The target was KdsC, the 3-deoxy-D-manno-octulosonate 8-phosphate phosphatase from Legionella. The site comprised a short strand and the helices and loops around it.

Target sequence: MSNLTTKTKINDPIQRASKIKCLICDLDGVMTDGSIYMSQSGFDLKVLNALDGVGINMLIKNDIKFAILTTSEISSITHHLERFGVICYTGLSDKLPSYYHLKEELQLDDEAIAYCGDDLPDLCVMSRVGLSIAVANAVVQVKEISHWQTKKEGGHGAVREVCEFILSAQNKLESTIEDYYRRTA

Starting nanobody (VHH): EVQLLESGGGEVQPGGSLRLSCAASGFTFSISAMSWYRQAPGKQREWVSTILRYITTDYAESVKGRFTISRDNAKNTLYLQMSSLRAEDTAVYYCATLQPSPGSGPNTVHEYWGQGTLVTVKP

Predicted structure:
Amino acid sequence: MSNLTTKTKINDPIQRASKIKCLICDLDGVMTDGSIYMSQSGFDLKVLNALDGVGINMLIKNDIKFAILTTSEISSITHHLERFGVICYTGLSDKLPSYYHLKEELQLDDEAIAYCGDDLPDLCVMSRVGLSIAVANAVVQVKEISHWQTKKEGGHGAVREVCEFILSAQNKLESTIEDYYRRTA
Amino acid sequence: EVQLLESGGGEVQPGGSLRLSCAASGFTFSISAMSWYRQAPGKQREWVSTILRYITTDYAESVKGRFTISRDNAKNTLYLQMSSLRAEDTAVYYCATLQPSPGSGPNTVHEYWGQGTLVTVKP
């Protein structure tokens, strides 16, 4: 395996994914399709995809942490996300201090962290992580610095695709799926 | 409850220096990540610097080499030493910290802010 070292910006996404212990996702445009549902009280509705929920559960069962960094104020739904072991950083002014805080809490280096983004506010973290991932609907600037791109769009299974990619790279996907065959309910 | 109080702002000539302080209470300061932000008139708030529990620091490119973030865990105080000040450094400076939200579950982290201190660099 002579191509395991990353000596340039050309990379092996599978090699990078094999090292991941935490997946970070943006919320809007990654967990959602990026739509803004406005009401008289402001932004209070987010539409998530159930496929992503199972993907996240698969990561957590394999001791891979999952976190959301969002500039959106989502305090009303964080209780639901936390039941699945999701770490939430909400109402952020900038994602970079939250990224540093998360690394310190988890005691992880950049190389163990993946970030999935779609838009310009993601660039400051994506330029630092060991595996940067652009969703299919990401803006060109995000795609240009990413190590890997999903085929599915945000809100439409992109996060599930990332979860499966990471587990496959770690040789854990098939065994994790096999556990679902064994469940009685 | 998280409380942050900035002080040390004022007027200064170009090339001058100021030291900002942020008194913190309501959380365990010594293990907390602390940040400085600033907001110039008519602009969005921007990140300036962060200091972590284990002395890791980082700075926005516009202030590297001129500003130094530090902390005194015995006094629960965050500092920003500003040198070589320029007119574009004129802003309200805020300290901030990331802490669990009381109304949310244990894995939700929210950003808390002080009220800010004004720094004016004269033309």
């Amino acid at each position: 395996m002579s191509n395991l070292t990353t000596k340039t910006k050309i990379n092996d996404p599978i090699q990078r994914a094999s090292k991941i212990k935490c997946l970070i996702c943006d919320l809007d445009g990654v967990m959602t399709d990026g739509s803004i549902y406005m009401s008289q009280s402001g932004f209070d509705l987010k539409v998530l995809n159930a496929l992503d929920g199972v993907g996240i559960n698969m990561l957590i069962k394999n001791d891979i942490k999952f976190a959301i960094l969002t500039t959106s104020e989502i305090s009303s739904i964080t209780h639901h996300l936390e039941r699945f072991g999701v770490i939430c950083y909400t109402g952020l002014s900038d994602k970079l201090p939250s990224y540093y805080h998360l690394k310190e809490e988890l005691q992880l280096d950049d190389e163990a962290i993946a970030y999935c983004g779609d838009d310009l506010p993601d660039l400051c973290v994506m330029s630092r992580v060991g595996l940067s991932i652009a969703v299919a609907n990401a803006v060109v600037q995000v795609k240009e610095i990413s190590h890997w791109q999903t085929k599915k769009e945000g809100g439409h299974g992109a996060v599930r695709e990332v979860c499966e990619f990471i587990l496959s790279a770690q040789n854990k996907l098939e065994s994790t799926i096999e556990d679902y065959y064994r469940r009685t309910a | 409850e998280v409380q942050l109080l900035e002080s040390g702002g004022g007027e200064v000539q170009p090339g001058g220096s100021l030291r900002l302080s942020c008194a913190a209470s309501g959380f365990t300061f010594s293990i907390s990540a602390m940040s400085w932000y600033r907001q110039a008139p008519g602009k969005q708030r921007e990140w300036v610097s962060t200091i972590l529990r284990y002395i890791t620091t980082d700075y926005a490119e516009s202030v590297k080499g001129r500003f130094t973030i530090s902390r005194d865990n015995a006094k629960n105080t965050l500092y920003l030493q500003m040198s070589s000040l320029r007119a574009e450094d004129t802003a309200v400076y805020y300290c901030a910290t990331l802490q669990p939200s009381p109304g949310s579950g244990p894995n939700t982290v929210h950003e808390y802010w002080g009220q800010g201190t004004l720094v004016t660099v004269k033309p």

Residues are numbered sequentially along each chain, without an antibody numbering scheme. Nothing was measured: the structures were computed, and each outcome came from comparing predicted interfaces. Every trial modified the best design so far, called the incumbent.

Trial 1 made Ser104Pro in the binder's CDR3. The starting design had no reliable placement on KdsC, so the serine had no assignable contacts. The predicted effect was negative. The variant could not be placed either, leaving no contacts to explain the result, and serine stayed.

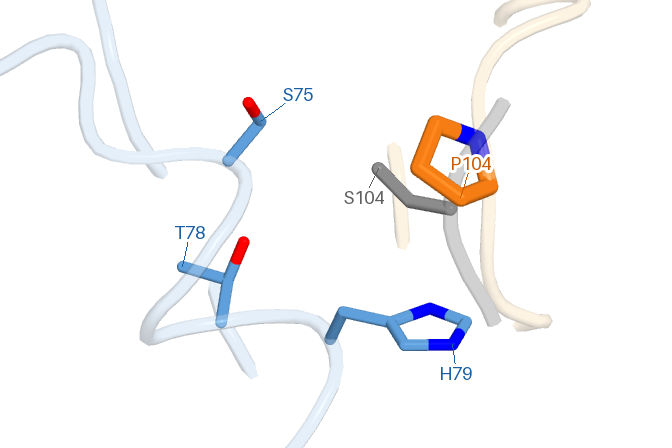
Ser104Pro, with the old side chain in gray, the new one in orange, and target Ser75, Thr78 and His79 in blue. Only one of the repeated predictions is pictured each time, with dashes for its possible hydrogen bonds; the discussion ignores those that don't recur across predictions.

Trial 2 combined Arg53Lys in CDR2 with Val109Trp in CDR3, again with no known contacts beforehand. This variant was predicted to bind far better and became the incumbent. A defined interface appeared, in which Lys53 lay against target Glu104, made a backbone hydrogen bond to it, and formed a salt bridge with target Glu105. Trp109 paired its backbone with target Cys88 and Thr90, as neighbouring strands do in a sheet, and rested on target Tyr89 and His101. Both charge pairing and aromatic packing plausibly helped, but their shares could not be separated.

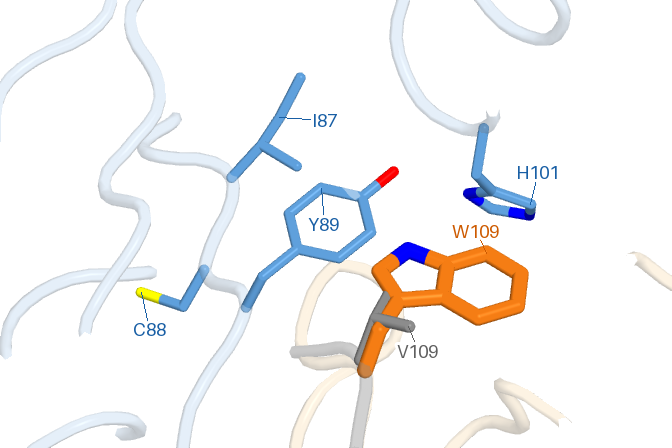
Val109Trp with target Ile87, Cys88, Tyr89 and His101.

Trial 3 tested Trp109Gln and Glu111Gln in CDR3. Trp109 had lain along the target strand, while Glu111 hydrogen bonded to the backbone of target Ser93. The modelled interaction got much weaker, and the binder no longer had a dependable position. Glutamine can make the same backbone bonds as tryptophan, so the loss of nonpolar packing was one possible cause.

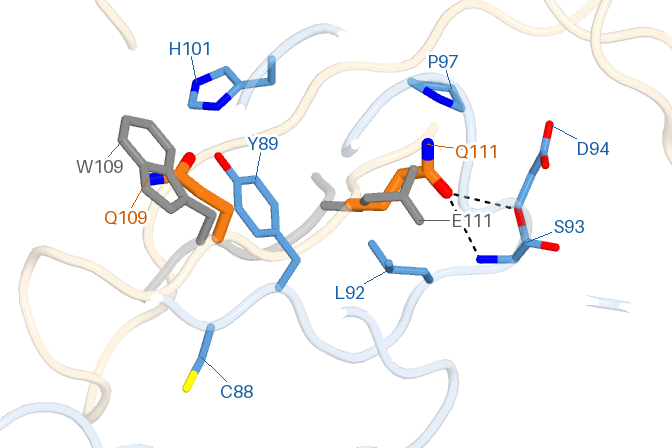
Trp109Gln and Glu111Gln with target Cys88, Tyr89, Ser93 and His101.

Trial 4 paired Ala33Arg in CDR1 with Asn107Trp in CDR3. Ala33 had touched target His101, and Asn107 had leaned on target Ile87 while pairing backbones with Cys88. The result was a large predicted loss, with no clear binding geometry. Both replacements added considerable bulk, and either might have crowded the interface.

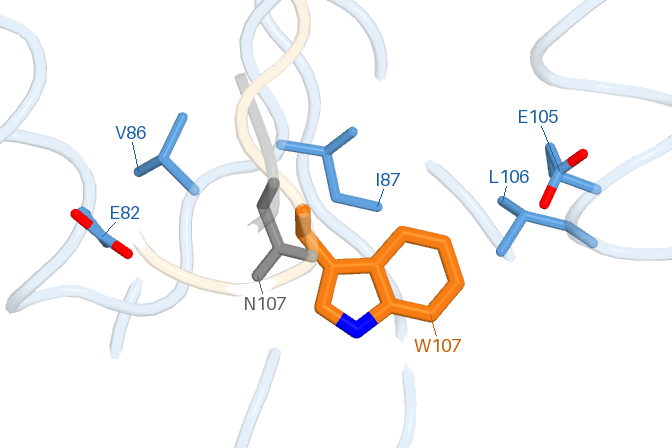
Asn107Trp with target Glu82, Val86, Ile87, Glu105 and Leu106.

Trial 5 introduced Asn107Leu and Trp109Leu, changing the residues that bonded to the target strand and covered its Ile87 and Tyr89. By the model, this variant was much less likely to bind, and its placement became uncertain. Leucine retains the backbone groups needed for pairing, which suggested that side chains also helped seat the loop, though neither mutation could be blamed alone.

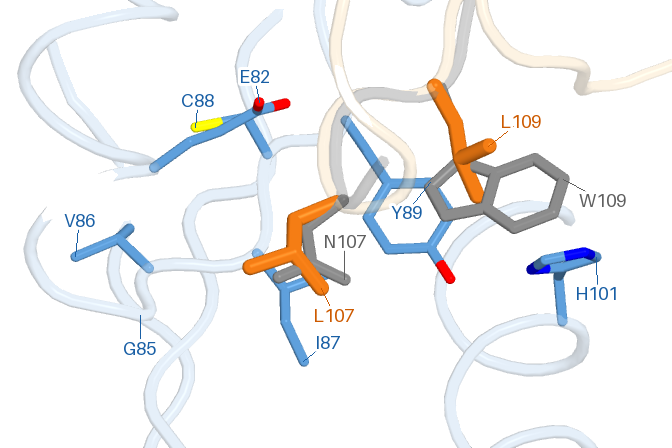
Asn107Leu and Trp109Leu with target Ile87, Cys88, Tyr89 and His101.

Trial 6 made Gly105Asp in CDR3, where the glycine backbone had hydrogen bonded to target Glu82. The variant was predicted to bind worse. Asp105 now pressed against Glu82, bringing like charges together. Their repulsion probably outweighed a new contact between framework Tyr37 and target Asp94.

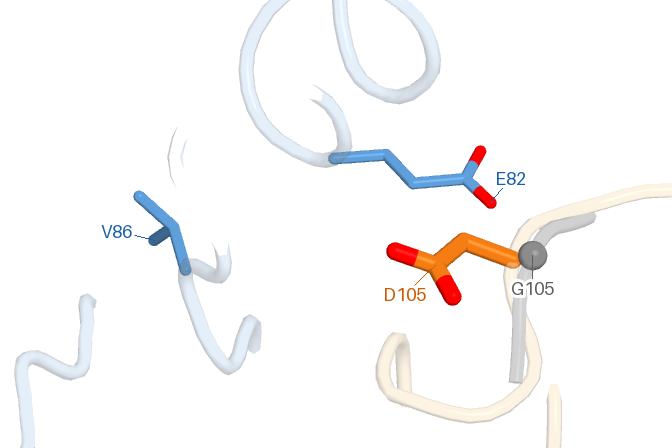
Gly105Asp with target Glu82 and Val86.

Trial 7 joined Leu52Ile in CDR2 to Thr108Asn in CDR3. Leu52 had rested on target Tyr100 and Glu104, while Thr108 touched target Thr78 and Cys88 and hydrogen bonded to Glu82. The modelled interaction got weaker. Ile52 kept its neighbours and added target His101, and Trp109 gained a backbone bond to target Thr90. Asn108, however, retained only hydrogen bonding to Glu82, and binder Tyr54 lost its hold on target Glu104. The lost packing may have cost more than the additions returned.

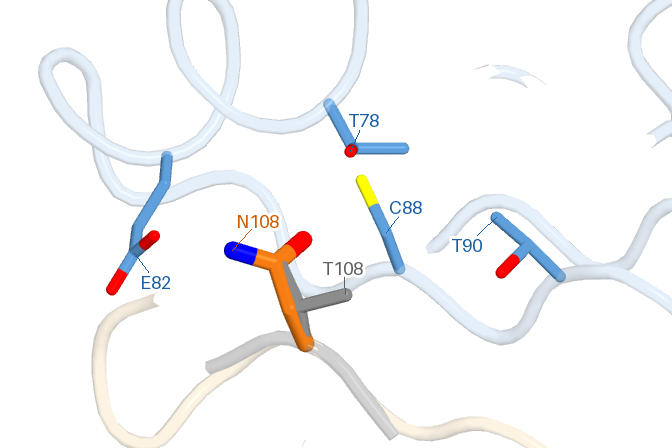
Thr108Asn with target Thr78, Glu82, Cys88 and Thr90.

Trial 8 tried Thr108Arg with Glu111Gln, replacing the threonine beside target Thr78, Glu82 and Cys88 and the glutamate bonded to target Ser93. The predicted effect was strongly negative. Arg108 still touched Thr78 but reached toward target Ser75 and His79, hydrogen bonding there instead of to Glu82. Gln111 only grazed the target. Binder Asn107 picked up a backbone bond to Glu82, while binder His110 lost its bond to target Glu73. The long arginine may have unsettled the loop, although it was not tested alone.

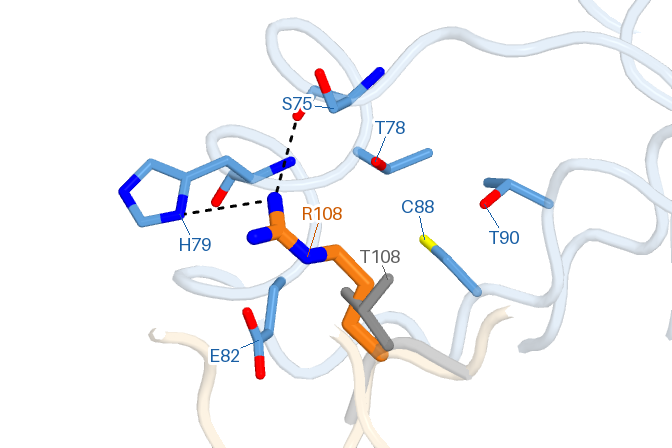
Thr108Arg with target Ser75, Thr78, His79 and Glu82.

Trial 9 combined Asp58Tyr in CDR2 with Thr108Ile. Asp58 had touched and hydrogen bonded to target Tyr100 and formed a salt bridge with target Arg128; Thr108 had been bonded to target Glu82. A large predicted gain made this the new incumbent. Tyr58 lay against Tyr100, Ile108 against target Thr78 and Glu82, and binder His110 gained contact with target Thr90. The salt bridge and the hydrogen bonds of both old residues disappeared, as did Tyr54's backbone bond to target Glu104. Polar contacts must compete with water, so nonpolar packing may have been worth more at one or both positions.

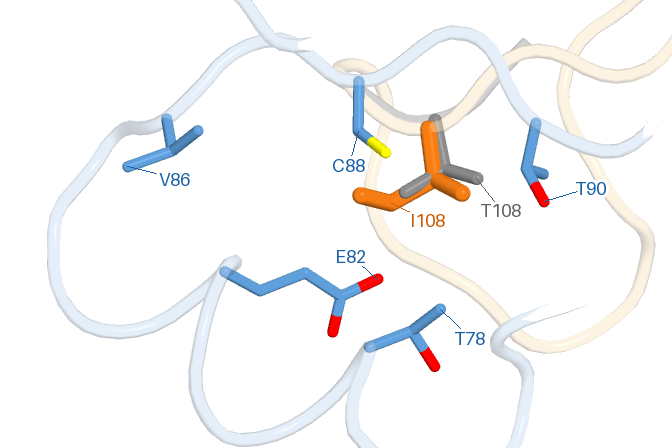
Thr108Ile with target Thr78, Glu82, Val86, Cys88 and Thr90.

Trial 10 made Asn107Phe and Trp109Tyr, at the positions paired with the backbone of target Cys88 and Thr90. The variant was predicted to bind far worse. The nanobody shifted, with Phe107 settling among target Met31, Leu48, Asp52, Gly53, Ile56 and Leu81, and Tyr109 finding no consistent partner. The phenyl ring may have favored this other, largely hydrophobic patch at the expense of strand pairing.

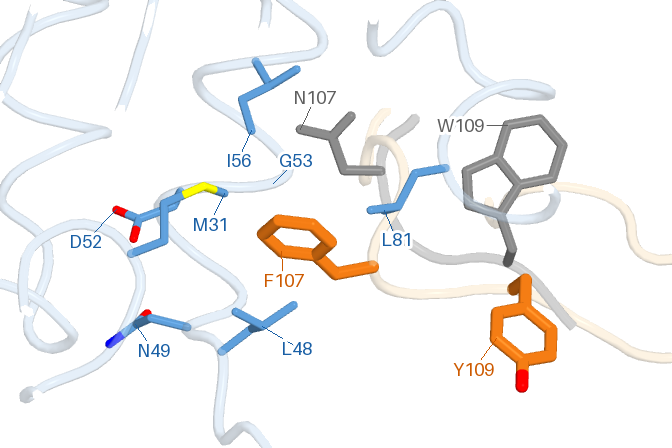
Asn107Phe and Trp109Tyr, with the old binder laid onto the new pose, beside target Met31, Leu48, Ile56 and Leu81.

Trial 11 tested Trp109Leu with Glu111Gln. Trp109 had covered target Tyr89 and His101, whereas Glu111 by now only brushed target Thr90, Leu92 and Ser93. Predicted binding was essentially unchanged, and the incumbent stayed. Leu109 preserved the strand pairing and the Tyr89 contact, and Gln111 remained peripheral. The contact from position 109 to His101 was lost, as was that from binder His110 to Thr90. Tryptophan therefore seemed dispensable here. That cast suspicion on Asn107Leu in trial 5, although the newer incumbent might simply have been more tolerant.

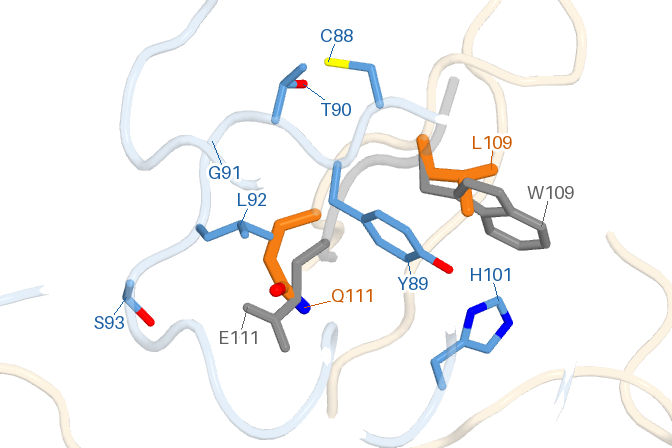
Trp109Leu and Glu111Gln with target Tyr89, Thr90, Leu92, Ser93 and His101.

Trial 12 introduced Leu52Trp and Ile108Leu. Leu52 had sat against target Tyr100 and Glu104, and Ile108 against target Thr78 and Glu82. The modelled interaction became far weaker. Trp52 left Tyr100 and lay on target His101, Glu104 and Glu105, while binder Ala33, Lys53 and Tyr54 lost packing on that helix. Leu108 added target His79 and Cys88, and further contacts appeared elsewhere. The bulky indole may have displaced its neighbours, but the altered branching at 108 could also have mattered.

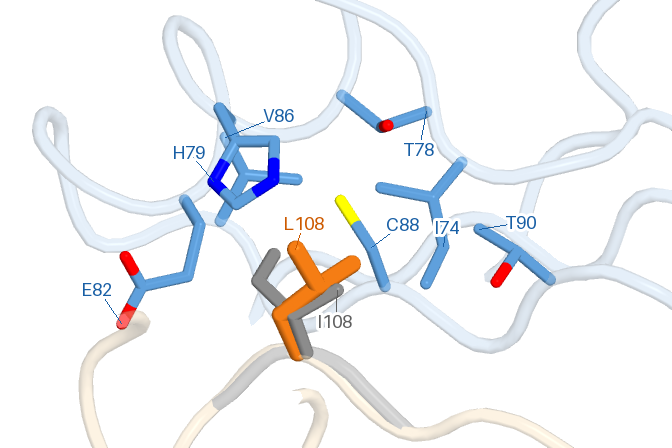
Ile108Leu with target Thr78, His79, Glu82 and Cys88.

Trial 13 paired Lys53His with Leu98Tyr in CDR3. Lys53 had engaged target Glu104 and Glu105, and Leu98 had nestled among target Tyr89, Ser98 and His101. The predicted loss was large, and no trustworthy arrangement remained. Histidine, shorter and mostly neutral, would be a poor substitute in the salt bridge, and tyrosine may have been too large for the leucine's space.

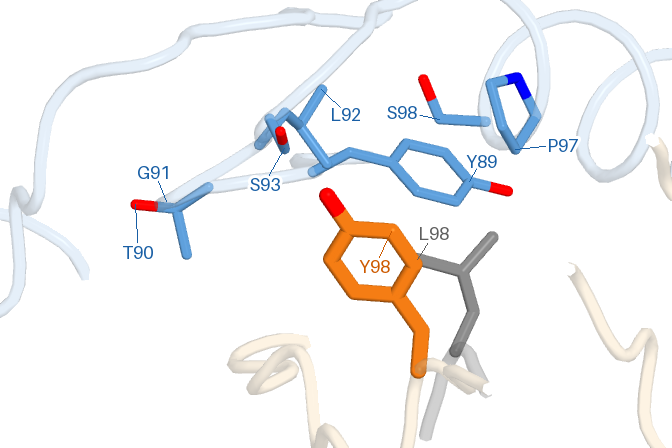
Leu98Tyr, with the variant laid onto the earlier design's pose, beside target Tyr89, Pro97 and Ser98.

Trial 14 made Trp109Glu and His110Ser. Trp109 had lain on target Tyr89 and His101, while His110 touched target Glu73 and Thr90 and hydrogen bonded to Glu73. The model made this variant far less likely to bind and could not place it with any certainty. A carboxylate probably suited the aromatic surface poorly, and serine may have been too short to reach Glu73.

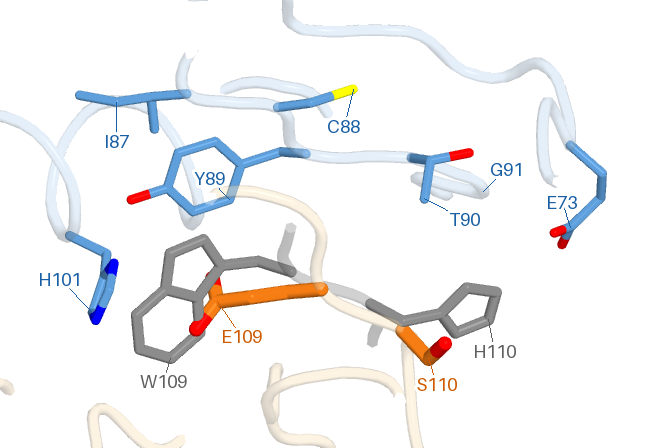
Trp109Glu and His110Ser, with the variant laid onto the earlier design's pose, beside target Glu73, Tyr89, Thr90 and His101.

Trial 15 tested Tyr54Ser in CDR2, where the tyrosine had leaned on target Glu104. The modelled interaction got stronger, and the mutation was kept. Ser54 hydrogen bonded to Glu104 through both its backbone and its side chain. As the only change, it earned the credit, probably because a short hydroxyl side chain and the adjacent backbone can grip a carboxylate together.

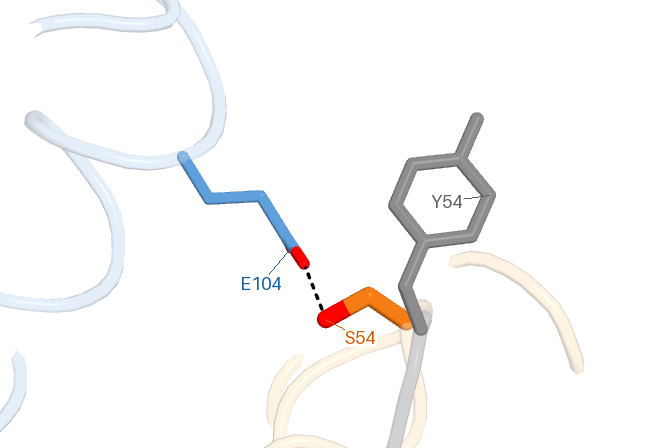
Tyr54Ser with target Glu104.

Trial 16 combined Trp109Pro with His110Asn, replacing the residues bonded to the target strand and to target Glu73, respectively. A large predicted loss followed. Pro109 kept its contact with target Tyr89 and its pairing with Thr90 but lost Cys88 and His101. Asn110 merely skimmed target Thr90 and Gly91, and binder Leu98 parted from target Ser98. Proline has no backbone NH to donate, which likely explained the missing Cys88 bond, and losing Glu73 may have added to the cost.

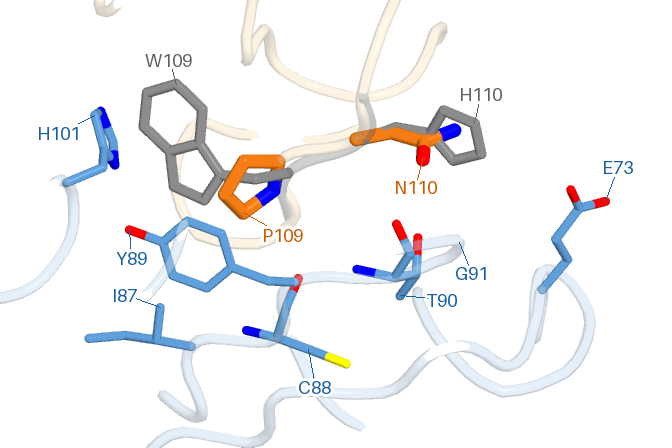
Trp109Pro and His110Asn with target Glu73, Cys88, Tyr89, Thr90 and His101.

The best design overall came from trial 15 and carried Arg53Lys, Tyr54Ser, Asp58Tyr, Thr108Ile and Val109Trp. It was predicted to bind far better than the start, with a confidently modelled interface.

Final sequence: EVQLLESGGGEVQPGGSLRLSCAASGFTFSISAMSWYRQAPGKQREWVSTILKSITTYYAESVKGRFTISRDNAKNTLYLQMSSLRAEDTAVYYCATLQPSPGSGPNIWHEYWGQGTLVTVKP

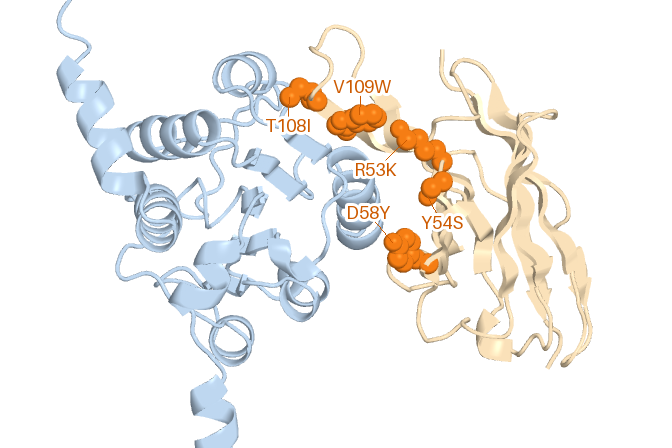
The whole final complex, with the target in pale blue, the binder in pale orange, and side chains that differ from the start as orange spheres.

Against this target, the predictions favored a CDR3 whose positions 107 and 109 paired with the backbone of the target strand at Cys88 and Thr90. They favored asparagine at 107, isoleucine at 108, a sizeable nonpolar residue at 109 to cover target Tyr89 (tryptophan, or leucine in one background), and histidine at 110 facing target Glu73. Along the target helix bearing Tyr100, His101, Glu104 and Glu105, the preferred binder had a small Ala33, aliphatic Leu52 and Leu98, a positive Lys53, a hydrogen-bonding Ser54 and an aromatic Tyr58. Framework Tyr37, Trp47 and Trp113 also touched the target but were never varied.

The predictions disfavored an acid at binder position 105, beside target Glu82. They also went against variants with glutamine, glutamate or proline at 109, or much bulkier residues at 33, 52, 98, 107 or 108, though all of those came in paired mutations and were less certain individually.